# A nanobody against the toxin CcdB

An aspartate on a surface loop of the bacterial toxin CcdB marked this site, with a proline beside it and a small hydrophobic patch on the helix that follows. Both chains are numbered sequentially here, so the nanobody's numbers follow no antibody convention.

Target sequence: MARYDVFRNAAPRGGRDTPFLLDVQADLLSSLCTRVVVPLRLASGIPRPARTLQPCFTVGGVDVVMDTPAIVGAPVGALGERVGSLAPDGAVILAAIDLLLTGA

Starting nanobody: EVQLQESGGGLVQAGGSLRLSCAASGSDFSKYRMGWYRQAPGKQREVVAVIYSNGNTFYVDSVKGRFTISRDNAKNTVYLQMNSLKPEDTAVYYCNVGGISGGVESEWGKGTLVTVSS

Structure prediction before any mutation:
């Protein structure tokens, strides 16, 4: 598994519609038993995503929003099937995380 | 069967302008992110500008205020207007379209060379 990989959410939560998880952890740290992930929520649940903080993507034909404020450490076992990579969007993803963490 | 064709590259003097075009064929890309990336000799490919299906854009800091990305969904085409070009903008520019046939995998064009002379 690599940074910017997208996984199915193996541990779905009641009351929340989060089909995918975005891996944002550095590749050098891949031996850890956890990954830092950002939920990719259905876009229908966030009709006005924050411009830089909550970028939008299309994953498997589904419109999703990167819900950056919900960034979390997840056990590797909570990651389902790998469905692809958002590596070409890496700069957009990092800008959202930078905004969350530094305000800039 | 999806094909991306970049055009509009060439040689230009510093301070000049170029407009890149990328025509996508084989599918309707109106719901997908389209973008421009570049690779200078000896460097890794980097993002230049991206335009999302909702119209939101992203630019790398070094091109903000100088480059403008736009899209024409009726023509399946993304454009990059490059103004106030600098020698450091010299690179092969690649078009990229994200997520085709339901995947998150992306498609890359063949690239168009932009050379900016001082």
């Amino acid at each position: 598994m690599a940074r910017y990989d997208v996984f199915r959410n193996a541990a779905p939560r009641g009351g929340r519609d989060t089909p995918f998880l975005l891996d944002v952890q550095a590749d050098l740290l891949s031996s850890l038993c956890t990954r830092v992930v950002v939920p990719l929520r259905l876009a229908s649940g966030i009709p006005r995503p924050a411009r830089t903080l909550q970028p939008c993507f299309t994953v498997g034909g589904v419109d999703v929003v990167m819900d950056t404020p919900a960034i979390v450490g997840a056990p590797v076992g909570a990651l389902g099937e790998r469905v692809g990579s958002l590596a070409p969007d890496g700069a957009v993803i990092l800008a959202a995380i930078d905004l969350l963490l530094t305000g800039a | 069967e999806v094909q991306l064709q970049e055009s509009g590259g060439g040689l230009v003097q510093a301070g000049g302008s170029l407009r890149l075009s990328c025509a996508a064929s084989g599918s309707d890309f109106s719901k997908y992110r389209m973008g421009w990336y570049r690779q200078a000799p000896g460097k890794q490919r980097e993002v230049v500008a991206v335009i999302y299906s909702n119209g939101n854009t992203f630019y790398v800091d070094s091109v903000k205020g100088r480059f403008t990305i736009s899209r024409d969904n009726a023509k399946n085409t993304v454009y990059l207007q490059m103004n106030s070009l600098k020698p450091e903008d010299t690179a092969v520019y690649y078009c990229n379209v994200g997520g085709i046939s339901g995947g998150v995998e992306s498609e890359w064009g063949k690239g168009t060379l932009v050379t900016v002379s001082s």

All structures and outcomes were computed rather than measured, and each effect came from comparing predicted complexes.

At the start, the target's Asp89 formed a salt bridge with the binder's Arg33 and a hydrogen bond with its Tyr52. The binder's framework residues Tyr37 and Trp108 rested on the target's Pro88, and its Phe58 covered the helix. Every mutation below was made in the binder.

## CDR1 and the helix patch

Trial 1 introduced Y32N+F58I, and predicted recognition of the target deteriorated sharply. The binder's Tyr32 had lain against the target's Thr58, and its Phe58 against Ala91 and Val92. With both rings gone, the nanobody could not be placed reliably. Lost packing was a plausible cause, but the two effects could not be separated.

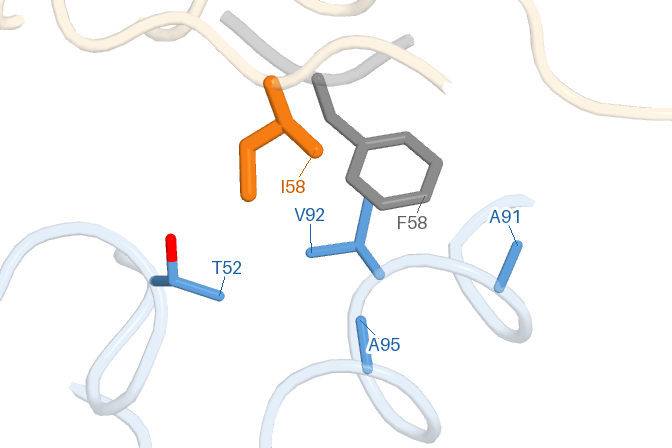
F58I near the target's Thr52, Ala91, Val92 and Ala95, with the old side chain gray, the new one orange and target residues blue. Each close-up shows one of several predicted models, with close polar atoms joined by dashes; the text goes by what most predictions agree on, which may be fewer bonds.

In trial 2, K31F+F58R rendered the binder far less potent in prediction than the best design so far, still the starting one. The binder's Lys31 had made a backbone hydrogen bond to the target's Thr58, while Arg58 brought a charge to a position that had faced nonpolar side chains. No dependable binding mode emerged.

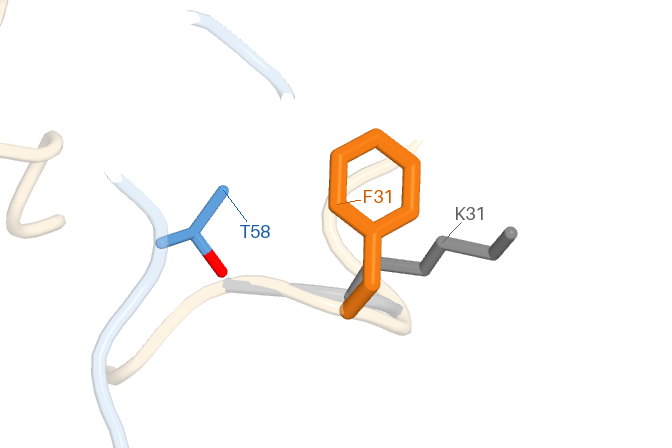
K31F laid onto the earlier design's pose, beside the target's Thr58.

The trial 3 binder, carrying Y32N+V50Y, was predicted to underperform by a wide margin. It again lacked the ring against the target's Thr58, and gained a bulky one where its Val50 had made no lasting contact. Its placement was uncertain, and either mutation could have been responsible.

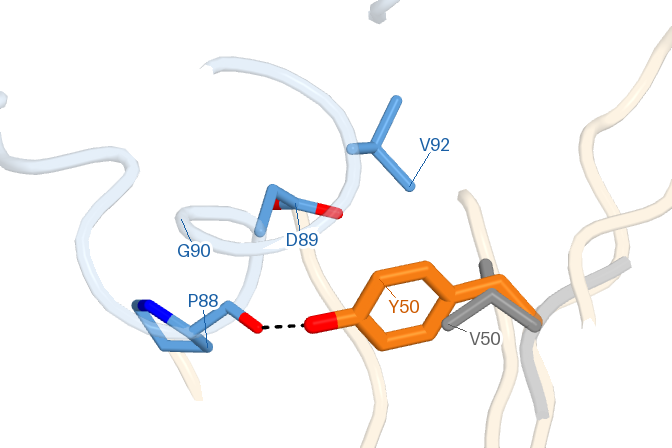
V50Y near the target's Pro88, Asp89, Gly90 and Val92.

Trial 4 tested K31F alone, which looked like a large step backward in the prediction. This mutation therefore sufficed to unsettle the modelled complex. The contacts did not explain why, since phenylalanine could in principle make the same backbone hydrogen bond as lysine.

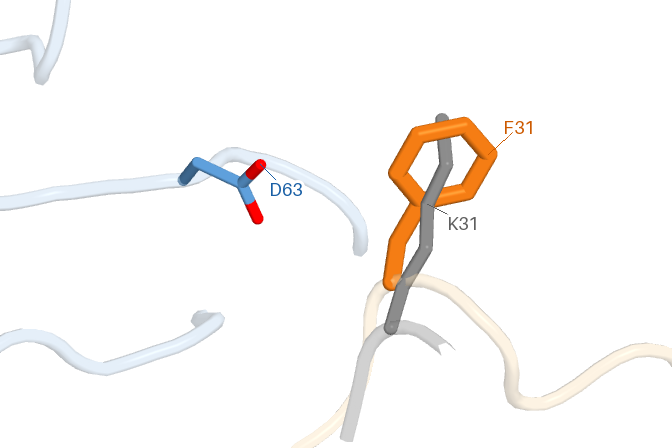
K31F with the target's Asp63.

## The CDR3 loop and the Arg51 side

In trial 5, G103L made the binder's predicted binding worse. Its Gly103, in CDR3, had only grazed the target's Gly60, and the leucine variant found no trustworthy position on the target. Glycine permits backbone angles that leucine resists, so the loop may have needed that freedom.

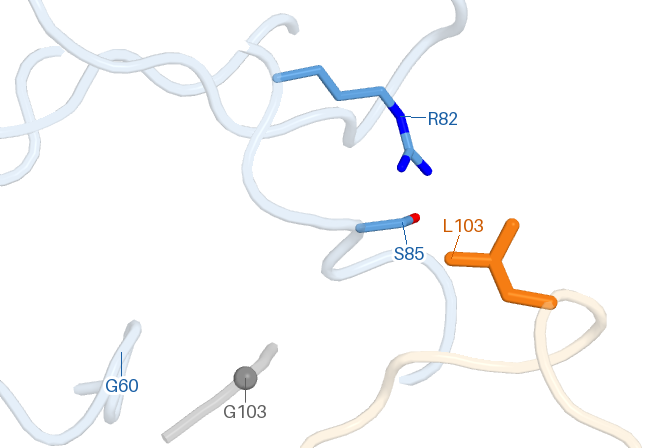
G103L laid onto the earlier design's pose, near the target's Gly60, Arg82 and Ser85.

With V50I+N56F in trial 6, predicted recognition improved. The binder's Ile50 now lightly reached the target's Pro88, Asp89 and Val92. Its Asn56 had merely brushed the target's Arg51, whereas Phe56 settled against both Arg51 and Val92. An aromatic ring suits such a spot, because it can lie along an arginine while covering a nonpolar neighbor.

Elsewhere, the binder's Tyr52 gained packing against Asp89, and its Ile100 against the target's Val83 and Ser85. Neither mutation could be credited alone, and both were carried forward.

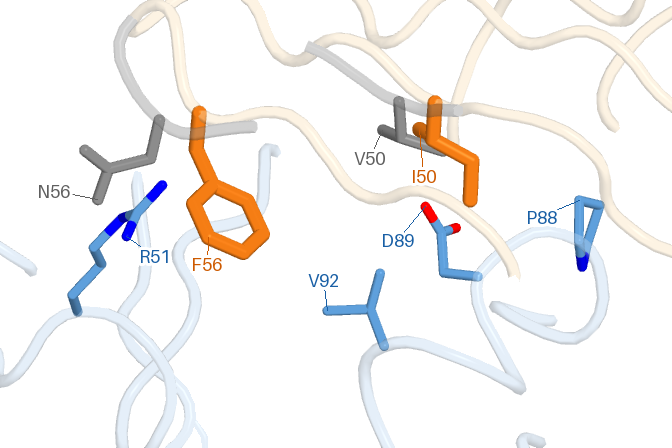
N56F and V50I with the target's Arg51, Pro88, Asp89 and Val92.

In trial 7, F56D+N96V left the binder less potent in prediction than the best design so far. Its Asp56 formed a salt bridge with the target's Arg51 but lost the Val92 contact. Its Val96 gave up the packing that Asn96 had made on the target's Pro88, and the nanobody docked differently. An exposed salt bridge competes with water, and this one apparently did not offset the other changes.

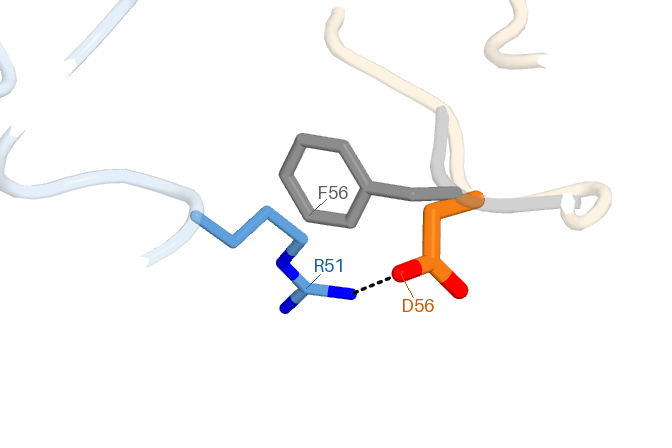
F56D beside the target's Arg51, with the old binder laid onto the new pose.

## Around Asp89 and Gly60

The trial 8 binder, carrying R33K, fell far short of the best design so far in predicted binding. Lysine kept the positive charge with which the binder's Arg33 had met the target's Asp89, yet the complex became uncertain. Charge alone seemed insufficient: arginine reaches farther, and its flat tip can engage both oxygens of a carboxylate.

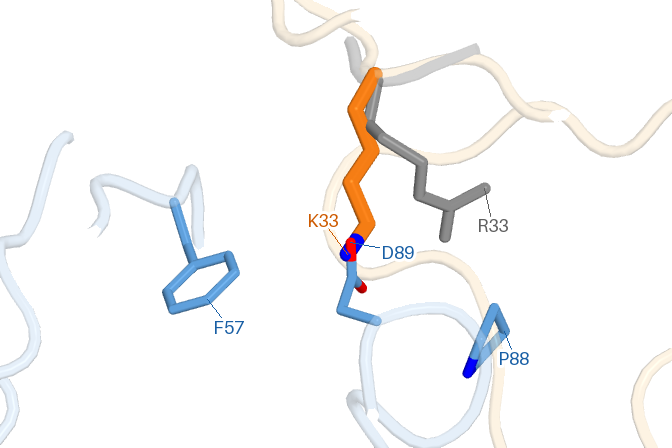
R33K laid onto the earlier design's pose, near the target's Phe57, Pro88 and Asp89.

In trial 9, the S101G mutant looked like an improvement in the prediction. The binder's Ser101 had made no persistent contact, while Gly101 came lightly against the target's Gly60, Gly61 and Val83. Removing the side chain probably let CDR3 approach this glycine-rich turn more closely. The mutation was kept.

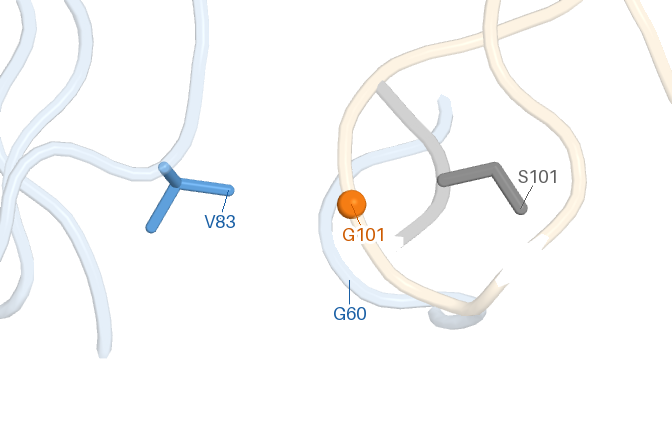
S101G with the target's Gly60 and Val83.

Trial 10 combined Y32H+R33W, which made predicted binding much worse. Histidine offered a smaller, more polar ring to the target's Thr58, and tryptophan could not form the salt bridge with its Asp89. No credible docking resulted. This agreed with trial 8, although the histidine may also have contributed.

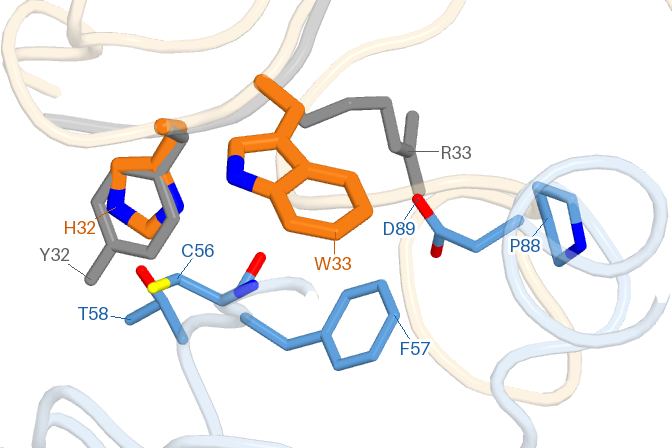
R33W and Y32H laid onto the earlier design's pose, near the target's Phe57, Thr58 and Asp89.

## CDR2 and CDR3 across the site

When F58V was made in trial 11, predicted recognition deteriorated steeply. Here the binder's position 58 changed alone, and the complex could no longer be modelled with confidence. Valine is hydrophobic but short, which suggested that covering the target's Ala91 and Val92 required the ring's reach and breadth.

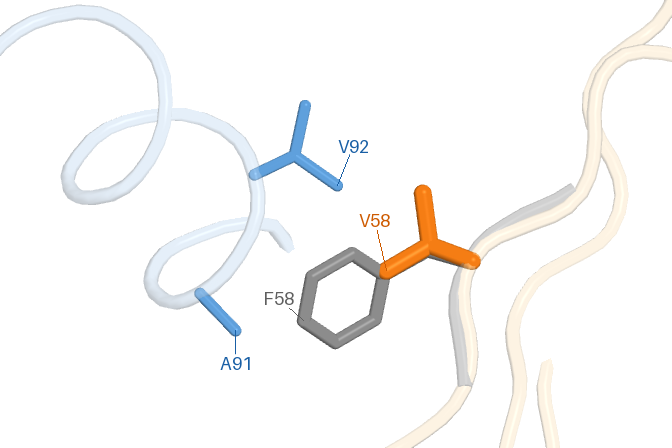
F58V laid onto the earlier design's pose, with the target's Ala91 and Val92.

In trial 12, Y52H+G102Q rendered the binder much less potent in prediction. Its Tyr52 had nestled against the target's Phe57, Asp89 and Val92 while hydrogen bonding to Asp89, and its Gly102 had skimmed Gly60 and Gly61. The variant's placement was doubtful. Histidine may have been too short, or glutamine too bulky.

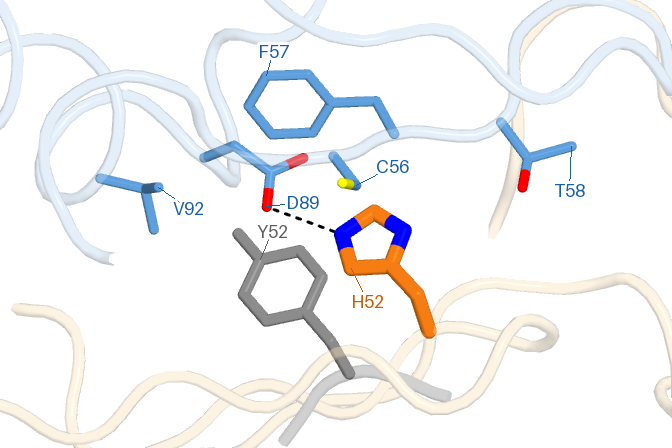
Y52H near the target's Cys56, Phe57, Thr58, Asp89 and Val92.

Carrying G101Y, the trial 13 binder was predicted to underperform the best design so far badly. Its Tyr101 kept none of glycine's light contacts with the target's Gly60, Gly61 and Val83, and made no stable new ones. Glycine thus ranked above serine, and far above tyrosine, consistent with little room for a side chain.

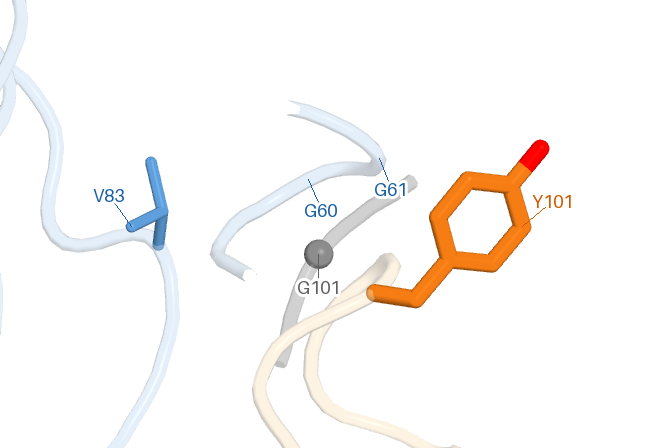
G101Y with the target's Gly60, Gly61 and Val83.

In trial 14, the Y32F+F58Q mutant looked like a major predicted setback. The binder's position 32 lost only a hydroxyl, while position 58 traded its ring for a polar amide, and the docking became unreliable. Given trial 11, the glutamine was the likelier cause, though this pair could not establish it.

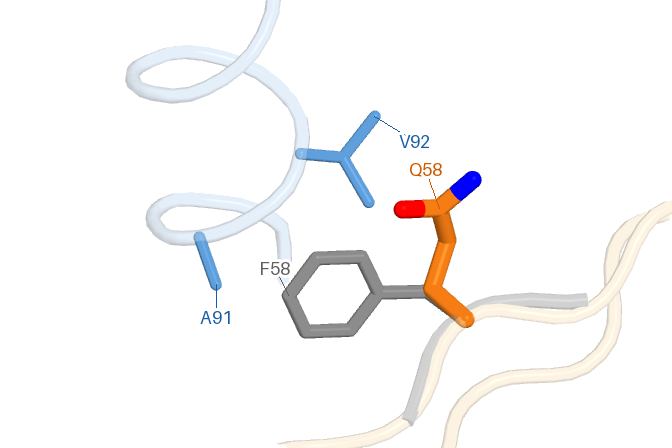
F58Q laid onto the earlier design's pose, with the target's Ala91 and Val92.

## The backbone at Cys56 and Ser85

In trial 15, N54Y+S106Q made the binder's predicted binding better. Its Asn54 had scarcely reached the target's Cys56, whereas Tyr54 lay against that residue and hydrogen bonded to its backbone. Its Ser106 had lacked a regular partner, whereas Gln106 hydrogen bonded to the backbone of the target's Ser85 and leaned on Pro88. Longer polar side chains seemed to bridge gaps that short ones left open. The gain belonged to the pair, and both were retained.

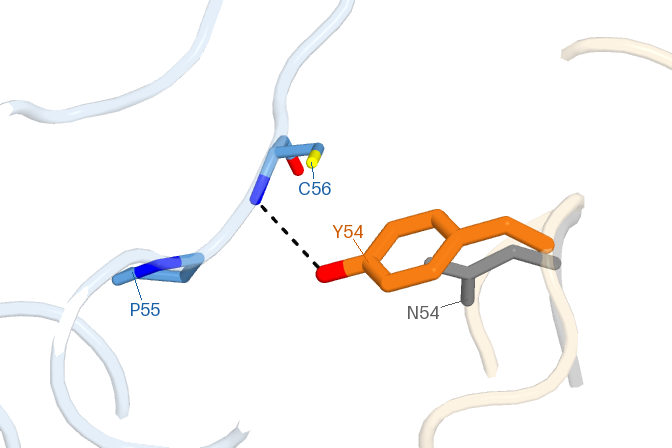
N54Y with the target's Pro55 and Cys56.

With Y54R+F58L in trial 16, predicted recognition deteriorated greatly. The binder lost the tyrosine at the target's Cys56 and the ring over Ala91 and Val92, and no convincing arrangement remained. Leucine may have covered the helix poorly, but its effect could not be separated from arginine's.

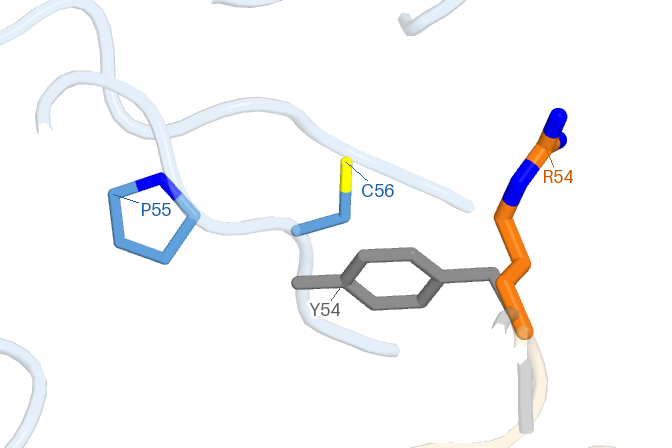
Y54R laid onto the earlier design's pose, near the target's Pro55 and Cys56.

## The assembled interface

The best design overall came from trial 15 and carried V50I+N54Y+N56F+S101G+S106Q. It was predicted to bind far better than the starting nanobody, with a confidently modelled interface.

Final nanobody: EVQLQESGGGLVQAGGSLRLSCAASGSDFSKYRMGWYRQAPGKQREVVAIIYSYGFTFYVDSVKGRFTISRDNAKNTVYLQMNSLKPEDTAVYYCNVGGIGGGVEQEWGKGTLVTVSS

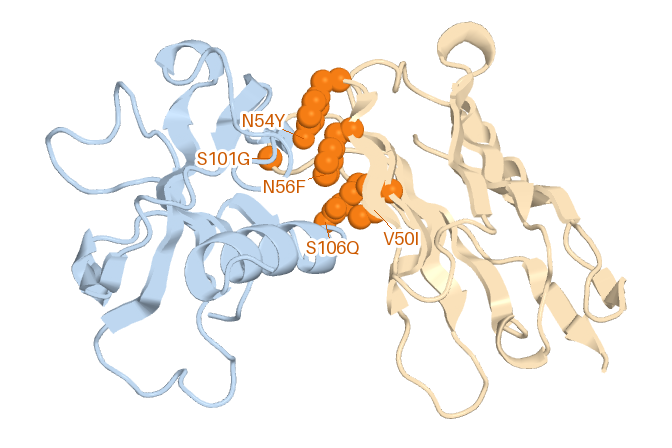
The whole final complex, with the target pale blue, the binder pale orange and side chains that differ from the start as orange spheres.

The predictions favored a binder that met the target's Asp89 with arginine at position 33 and tyrosine at 52, and covered Ala91 and Val92 with phenylalanine at 58. The binder's Tyr37, Asn96, Gln106 and Trp108 surrounded the target's Pro88. Its Ile100 lay across the target's Val6, Val59 and Gly84 to Leu86, with a backbone-to-backbone hydrogen bond to Gly60.

At the edges, the predictions favored binder rings at 32 against the target's Thr58 and at 56 against Arg51, isoleucine at 50, and long hydrogen-bonding side chains at 54 and 106. These preferences all rested on paired mutations. Single mutations gave firmer guidance: the predictions favored keeping glycine at binder positions 101 and 103, and avoiding phenylalanine at 31, lysine at 33 and a short side chain such as valine at 58.